Editing a nanobody against a DUF721 domain-containing protein

The target, from Microbacteriaceae: MPDYAAEIEFLAPAFAGAEFRMLRRQLVPLLEQSCGVEQVRADRAARSITADVVVNAPSSSTAAAKAGSMARAAQAQTRKVRSGLITLRVELRRD

The starting nanobody: EVQLLESGGGLVQPGGSLRLSCAASGRTSDIVLMGWFRQAPGKGREFVATIRRRGGTTYYGDSVKGRFTISRDNSKNTAYLQMNSLRAEDTAVYYCAAIVLIYGGGGVKYYEDYWGQGTQVTVSS

The two are predicted to dock like this:
């Protein structure tokens, strides 16, 4: 079963700066503690939090589902942010 | 957007069977994968099974191989999980997932995930 390198991105374009800081303060450590996460970046101007992950999966679309599952589990632990306004994207690394 | 509605959970004795359904609605034409994950109390989400839209290829987690079967009805945008020979360790909330492929500008493509609210499966004497 192969490993896939993926980039996950949380996008919160509707957040004001204070709400984005609240999200970042909670979510970055949660992602850093998550299995398979290699590094996490936050971009305040873009209102995005991005993580590089490695996922073992039988296909690229299953890898996206597994990455999404991990990412959503981390997001669910955050408090006092409007989680419904956060979009998650997964991009698989090309060969 | 895609909405997912799970059904079919419940209480069953060890050795029993259940069939879960997950109906997708909304912008379903871009779904490339449907599947099931589960979460037992105090554990992370575990991969159970996925089925690809094209070709219908299925994949299973090691703990359910041979006991569970995933299928789909493309005309109804619905995935099914047939769970046989159920064990106490199969007790969990089962979440349906759908993966959508999105083409952005400039040739960029990425996946978006959609999840149901979960359905409880309890295997108990």
């Amino acid at each position: 079963m192969p490993d896939y390198a993926a980039e996950i991105e949380f996008l919160a374009p509707a957040f004001a700066g204070a709400e984005f800081r609240m999200l970042r303060r909670q979510l970055v450590p949660l992602l850093e503690q998550s299995c398979g996460v290699e590094q996490v970046r936050a971009d305040r101007a873009a209102r995005s939090i991005t993580a590089d992950v490695v996922v073992n999966a039988p296909s690229s679309s299953t890898a996206a589902a597994k990455a999404g599952s991990m990412a959503r589990a981390a997001q669910a632990q955050t408090r006092k942010v409007r989680s419904g306004l956060i979009t998650l994207r997964v991009e698989l690394r090309r060969d | 957007e895609v909405q997912l509605l799970e059904s079919g959970g419940g209480l069953v004795q060890p050795g029993g069977s259940l069939r879960l359904s997950c109906a997708a609605s909304g912008r379903t034409s871009d779904i490339v994968l449907m599947g099931w994950f589960r979460q037992a109390p105090g554990k992370g989400r575990e991969f159970v099974a996925t089925i690809r839209r094209r070709g219908g290829t299925t994949y299973y987690g090691d703990s359910v191989k041979g006991r569970f079967t995933i299928s789909r009805d493309n005309s109804k945008n619905t995935a099914y999980l047939q769970m046989n020979s159920l064990r106490a360790e199969d007790t969990a909330v089962y979440y349906c997932a759908a993966i959508v492929l999105i083409y952005g500008g400039g040739g960029v493509k990425y996946y978006e995930d959609y999840w149901g609210q979960g359905t409880q499966v309890t295997v108990s004497s």

The site comprised the target's helical stretch from S60 to A73, its strand from T87 to R93, and loop residues P58, S59 and R94. Residues are numbered sequentially along each chain, not by an antibody scheme. All structures and binding changes here are computational predictions, not observations. Each variant was made in, and compared with, the baseline, the best binder up to that point.

1. The edit was L to R at position 33, in CDR1, where leucine packed against the target's S61 and T62. Following it, the target was predicted to be bound far worse than by the baseline. No reliable pose emerged, perhaps because a long, charged side chain could not fit this close contact.

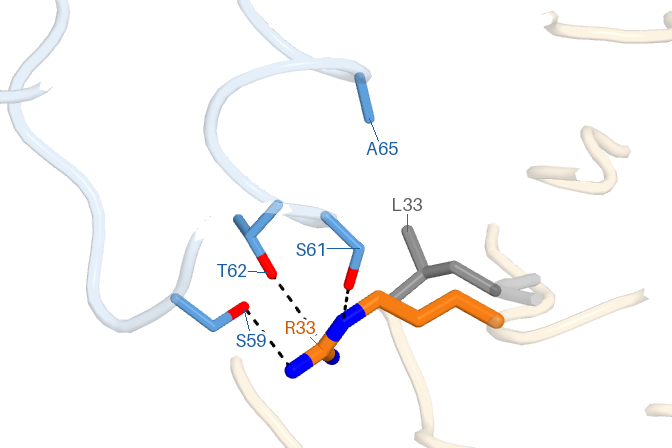
L to R at position 33 beside target S59, S61, T62 and A65, with the old side chain gray, the new one orange and target residues blue. Dashes in these pictures mark polar contacts in a single prediction; some don't hold up in repeat predictions, and the text doesn't count them.

2. In CDR2, R to W at position 53 replaced a residue with no steady target contact. This probably left the binder binding far less tightly. The complex could not be placed with confidence, which the contacts do not explain.

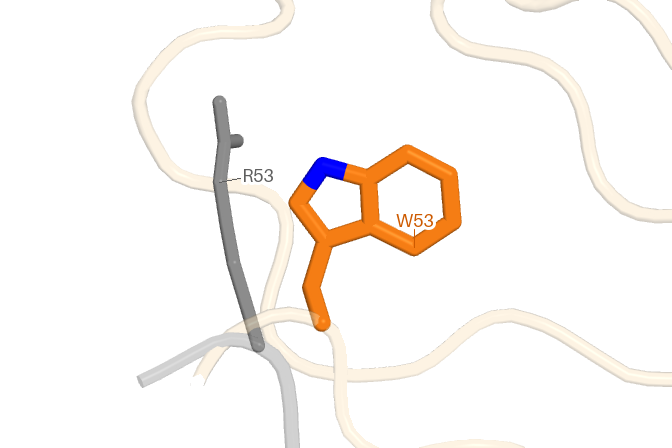
R to W at position 53, with no target residue close enough to draw.

3. In CDR3, D to M at position 113 replaced the salt-bridge partner of the target's R72. The binder's predicted hold was weaker. Methionine lay against target A64, A65 and G68, but that nonpolar contact apparently did not make up for the lost ion pair.

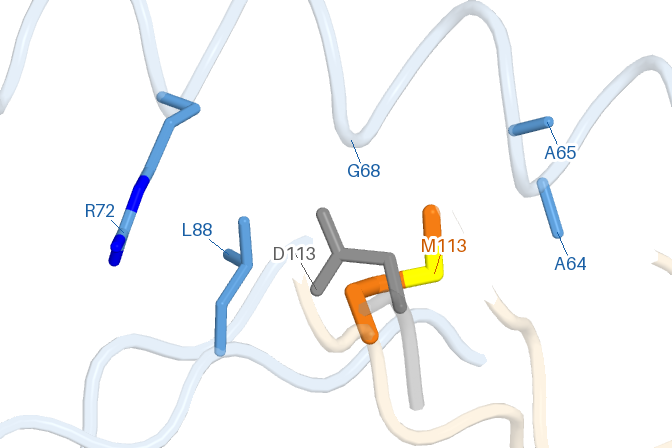
D to M at position 113, with target A64, A65, G68, R72 and L88.

4. Y to Q at position 110 came with Y to I at position 111. The first tyrosine packed against and hydrogen-bonded to target R89; the second hydrogen-bonded to S60, touched S61, A64 and L92, and paired backbones with V90. The variant was predicted to underperform the baseline badly, with no dependable pose. Much packing surface was presumably lost, though neither edit could be singled out.

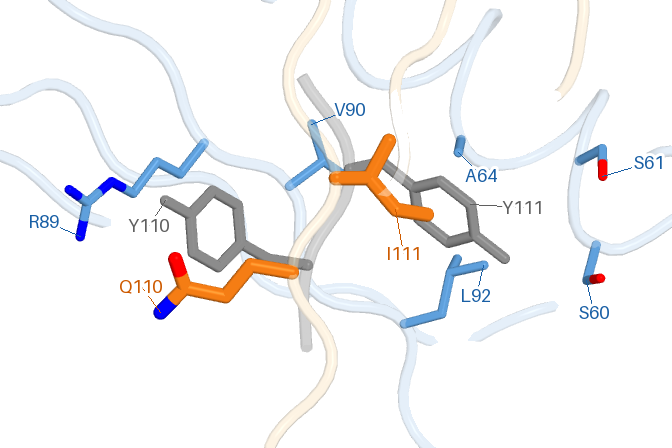
The edits at 110 and 111, with target S60, S61, A64, R89, V90 and L92.

5. L to S at position 33 was paired with K to H at position 109. The leucine rested on target S61 and T62, while the CDR3 lysine only grazed E91. Predicted binding was much worse, and the pose uncertain. Losing the leucine's bulk is a plausible cause, but histidine may have contributed.

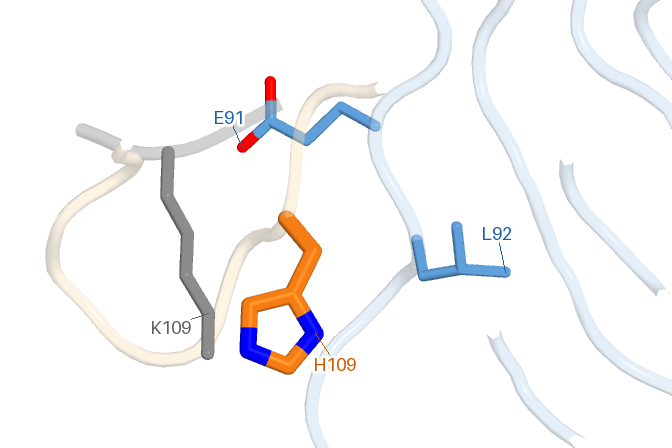
K to H at position 109, laid onto the earlier pose near target E91 and L92.

6. R to M at position 52 accompanied Y to V at position 59, both in CDR2. The arginine brushed target S61, and the tyrosine covered P58 and S59. The pair probably left the binder binding less tightly. Methionine still only brushed S61, valine reached P58 alone, and binder Y111 gained packing on S60. These small shifts did not identify a cause.

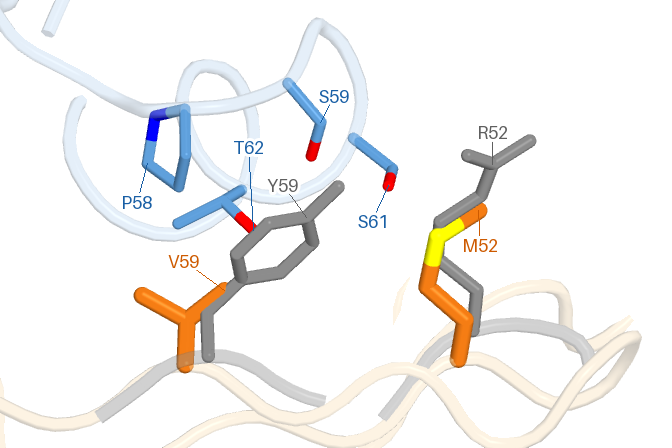
The edits at 52 and 59, with target P58, S59, S61 and T62.

7. L to A at position 33 and I to P at position 99 changed residues lying against the target helix, at S61 and T62 and at A64 and A65 respectively. The computed hold was far weaker, with no settled pose. Alanine may have left a gap, or proline may have distorted the base of CDR3.

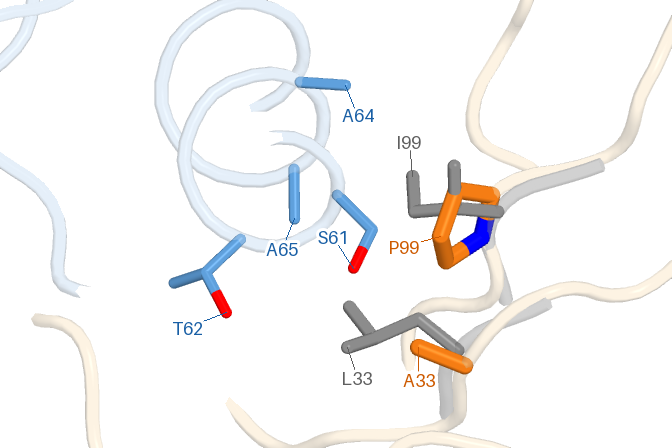
The edits at 33 and 99, laid onto the earlier pose near target S61, T62, A64 and A65.

8. In CDR2, T to V at position 50 replaced a threonine hydrogen-bonded to the target's T62. This variant was predicted to outbind the baseline and took its place. Valine, nearly the same shape, packed against T62 instead. The hydrogen bond may not have repaid the cost of burying a hydroxyl.

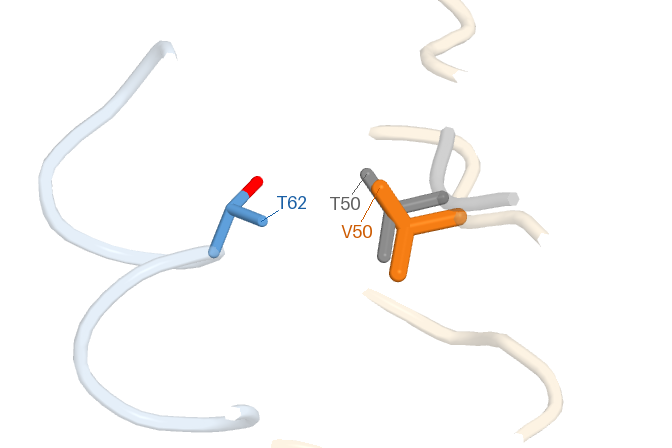
T to V at position 50, with target T62.

9. K to D at position 109 came with Y to V at position 111. The lysine skimmed target E91, whereas the tyrosine contacted S60, S61, A64, V90 and L92. The target was predicted to be bound far worse, and no trustworthy pose was found. Valine probably could not fill the ring's space between helix and strand, though the charge reversal may also have mattered.

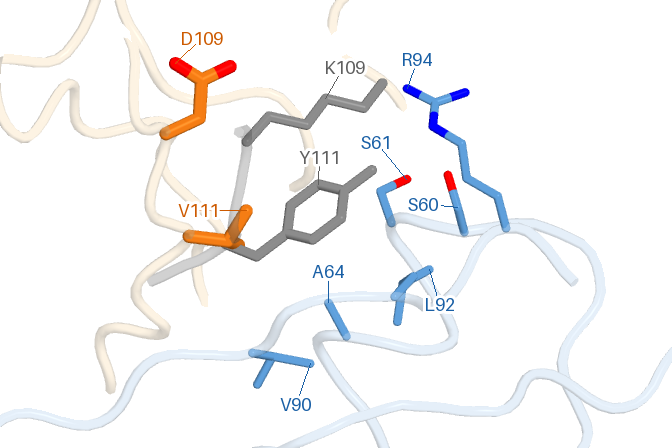
The edits at 109 and 111, laid onto the earlier pose near target S60, S61, A64, V90, L92 and R94.

10. V to D at position 32, in CDR1, was combined with K to N at position 109. The old residues made only glancing contact, with target S61 and E91 respectively. The pair probably left binding much less tight. The pose was unresolved, and such faint contacts do not explain why.

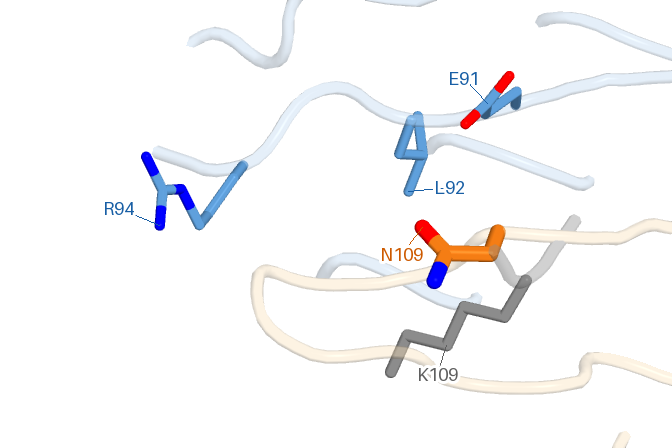
K to N at position 109, with target E91, L92 and R94.

11. K to E at position 109 reversed the charge of the lysine grazing target E91. The predicted hold was weaker. Yet glutamate formed a salt bridge with target R94, a hydrogen bond to S60 and a backbone hydrogen bond with L92. The contacts do not account for the loss; added polar bonds need not mean a net gain.

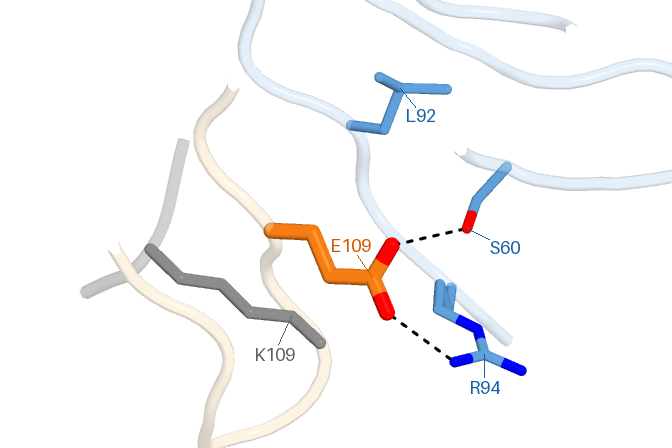
K to E at position 109, with the old binder laid onto the new pose near target S60, L92 and R94.

12. Y to H at position 110 replaced a ring that lay on target R89 and E91 and hydrogen-bonded to R89. The variant was predicted to fall far short of the baseline and had no reliable pose. Smaller, more polar histidine may have been a poor partner for the aliphatic stems of those side chains.

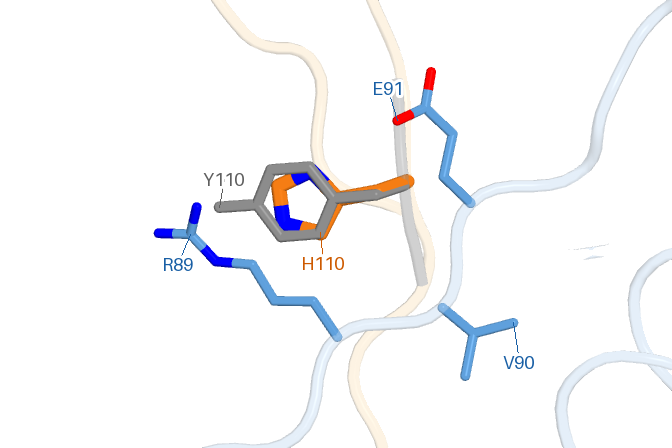
Y to H at position 110, with target R89, V90 and E91.

13. V to K at position 108 was joined by D to W at position 113. The valine was in marginal contact with target E91, and the aspartate paired with R72. Modelled binding was far worse, with no convincing pose. Tryptophan may have crowded the space between helix and strand, but the lysine's share is unknown.

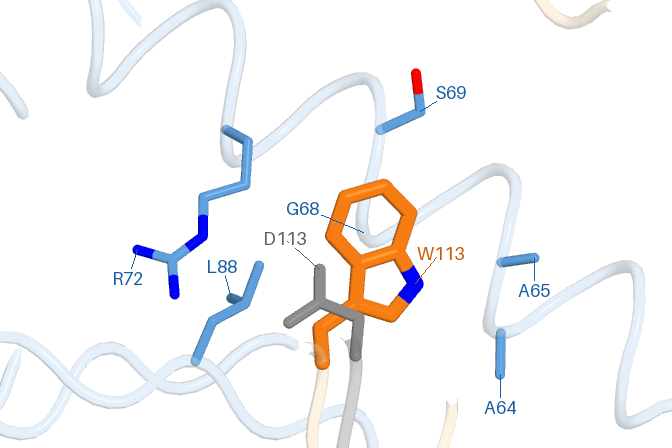
D to W at position 113, with target A64, A65, G68, S69, R72 and L88.

14. Y to F at position 110 removed the hydroxyl from the ring contacting target R89 and E91. The binder probably bound about as tightly, and the baseline stayed. Phenylalanine kept both packing contacts without the hydrogen bond to R89, while binder L33 lost touch with target T62. Nonpolar surface seemed to matter more here than the hydroxyl.

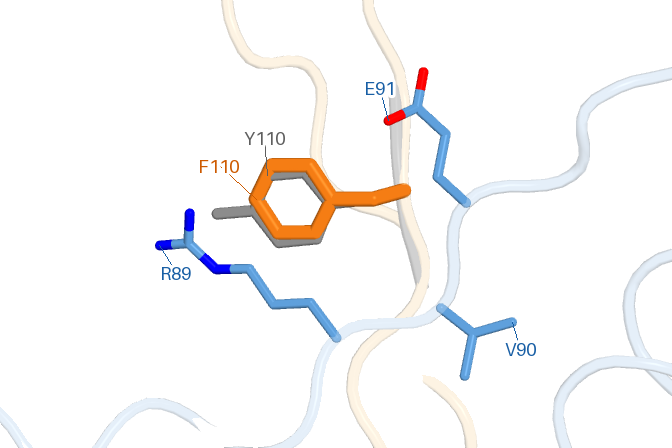
Y to F at position 110, with target R89, V90 and E91.

15. R to E at position 52 replaced an arginine that just reached target S59 and S61. The predicted hold was stronger, and this became the baseline. Glutamate hydrogen-bonded to S59, and binder D113 added packing on target R72. A shorter hydrogen-bond acceptor probably suited this serine-rich start of the helix.

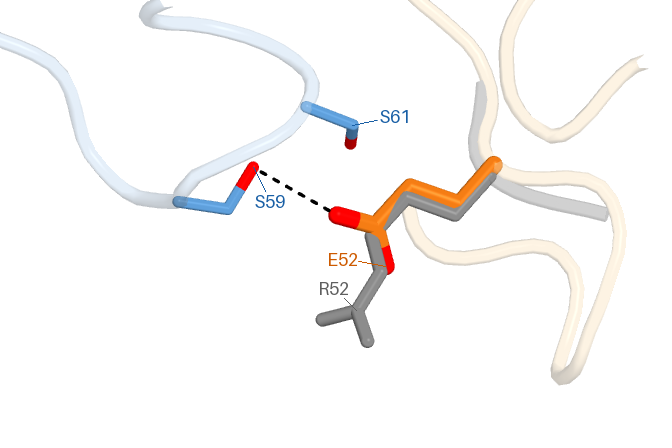
R to E at position 52, with target S59 and S61.

16. V to P at position 32 changed the valine that brushed target S61. The variant was predicted to underperform the baseline by a wide margin, with no assured pose. So faint a contact explains little; proline may have reshaped CDR1 and displaced the neighboring L33.

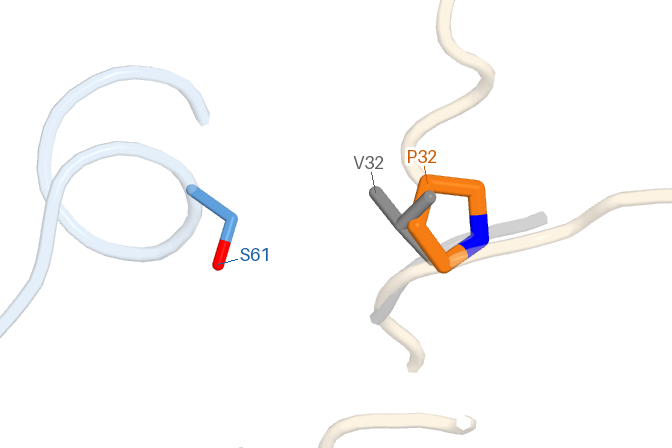
V to P at position 32, with target S61.

17. Y to I at position 110 came with D to T at position 113. The tyrosine lay on target R89 and E91; the aspartate touched L88 and R72, salt-bridging the latter. The target was predicted to be bound better, and both edits entered the baseline. Isoleucine kept the packing, while threonine gave up the salt bridge and made a backbone hydrogen bond with L88. Binder K109 paired backbones with target L92, V108 packed on E91 and framework R45 on R72, although binder Y59 lost target S59 and I99 lost A64. Both new residues are β-branched and favor extended backbone, so CDR3 may have paired better with the target strand. Neither can be credited alone.

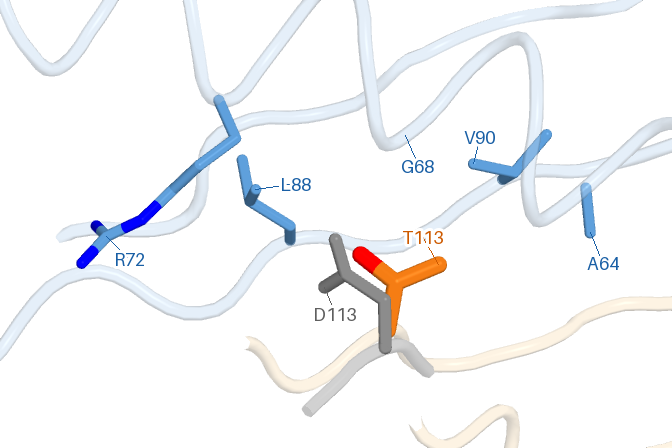
D to T at position 113, with target A64, G68, R72, L88 and V90.

18. In CDR3, G to S at position 107 altered a glycine at the fringe of target L92, R93 and R94. Binding probably stayed about as tight, and the edit was not kept. Serine skimmed the same residues, suggesting room for a small side chain but little to gain.

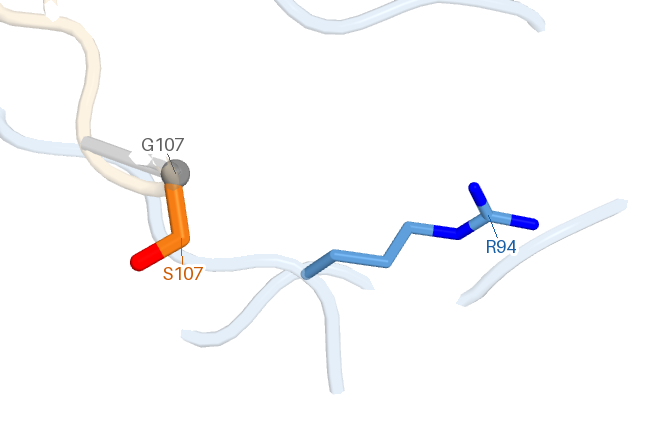
G to S at position 107, with target R94.

19. Y to T at position 59 was paired with Y to F at position 111. The first tyrosine touched target P58; the second packed on S60, S61, A64 and L92, and hydrogen-bonded to S60 and the backbones of S61 and V90. The predicted hold was essentially unchanged, so the baseline stood. Threonine still met P58, phenylalanine kept the packing and the V90 pairing, and binder K109 gained a hydrogen bond to target S60. The ring at 111 seemed more important than its hydroxyl.

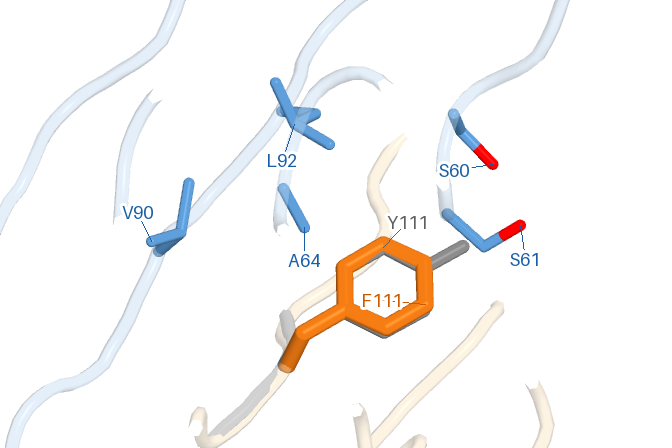
Y to F at position 111, with target S60, S61, A64, V90 and L92.

The best design was variant 17, carrying V50, E52, I110 and T113. It had a confidently modelled interface and was predicted to bind far better than the start.

Its sequence: EVQLLESGGGLVQPGGSLRLSCAASGRTSDIVLMGWFRQAPGKGREFVAVIERRGGTTYYGDSVKGRFTISRDNSKNTAYLQMNSLRAEDTAVYYCAAIVLIYGGGGVKIYETYWGQGTQVTVSS

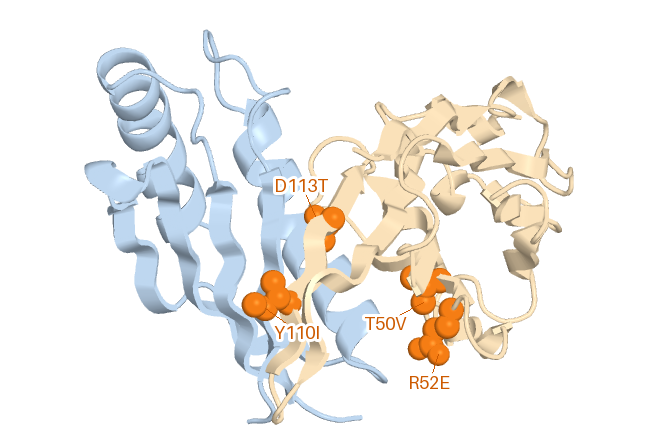
The final complex, with the target pale blue, the binder pale orange and the side chains that differ from the start as orange spheres.

Against this target, the predictions favor a CDR3 that pairs with the strand, through backbone bonds from binder positions 109, 111 and 113 to target L92, V90 and L88. They favor an aromatic ring at 111, hydrophobic bulk at 110 over target R89 and E91, and, alongside I110, a compact threonine at 113. Binder E112, never edited, supplied a salt bridge to target R89.

Along the target helix, the predictions favor keeping binder L33 and I99, with valine at 50 and glutamate at 52 to accept a hydrogen bond from target S59. The binder's unedited framework residues F37, R45, F47 and W115 covered the helix from A65 to A73.

The predictions argue against arginine at 33, proline at 32, tryptophan at 53, glutamate at 109, histidine at 110 and methionine at 113. Shrinking 33 or removing the ring at 111 also looked costly, though both were tried only alongside other edits.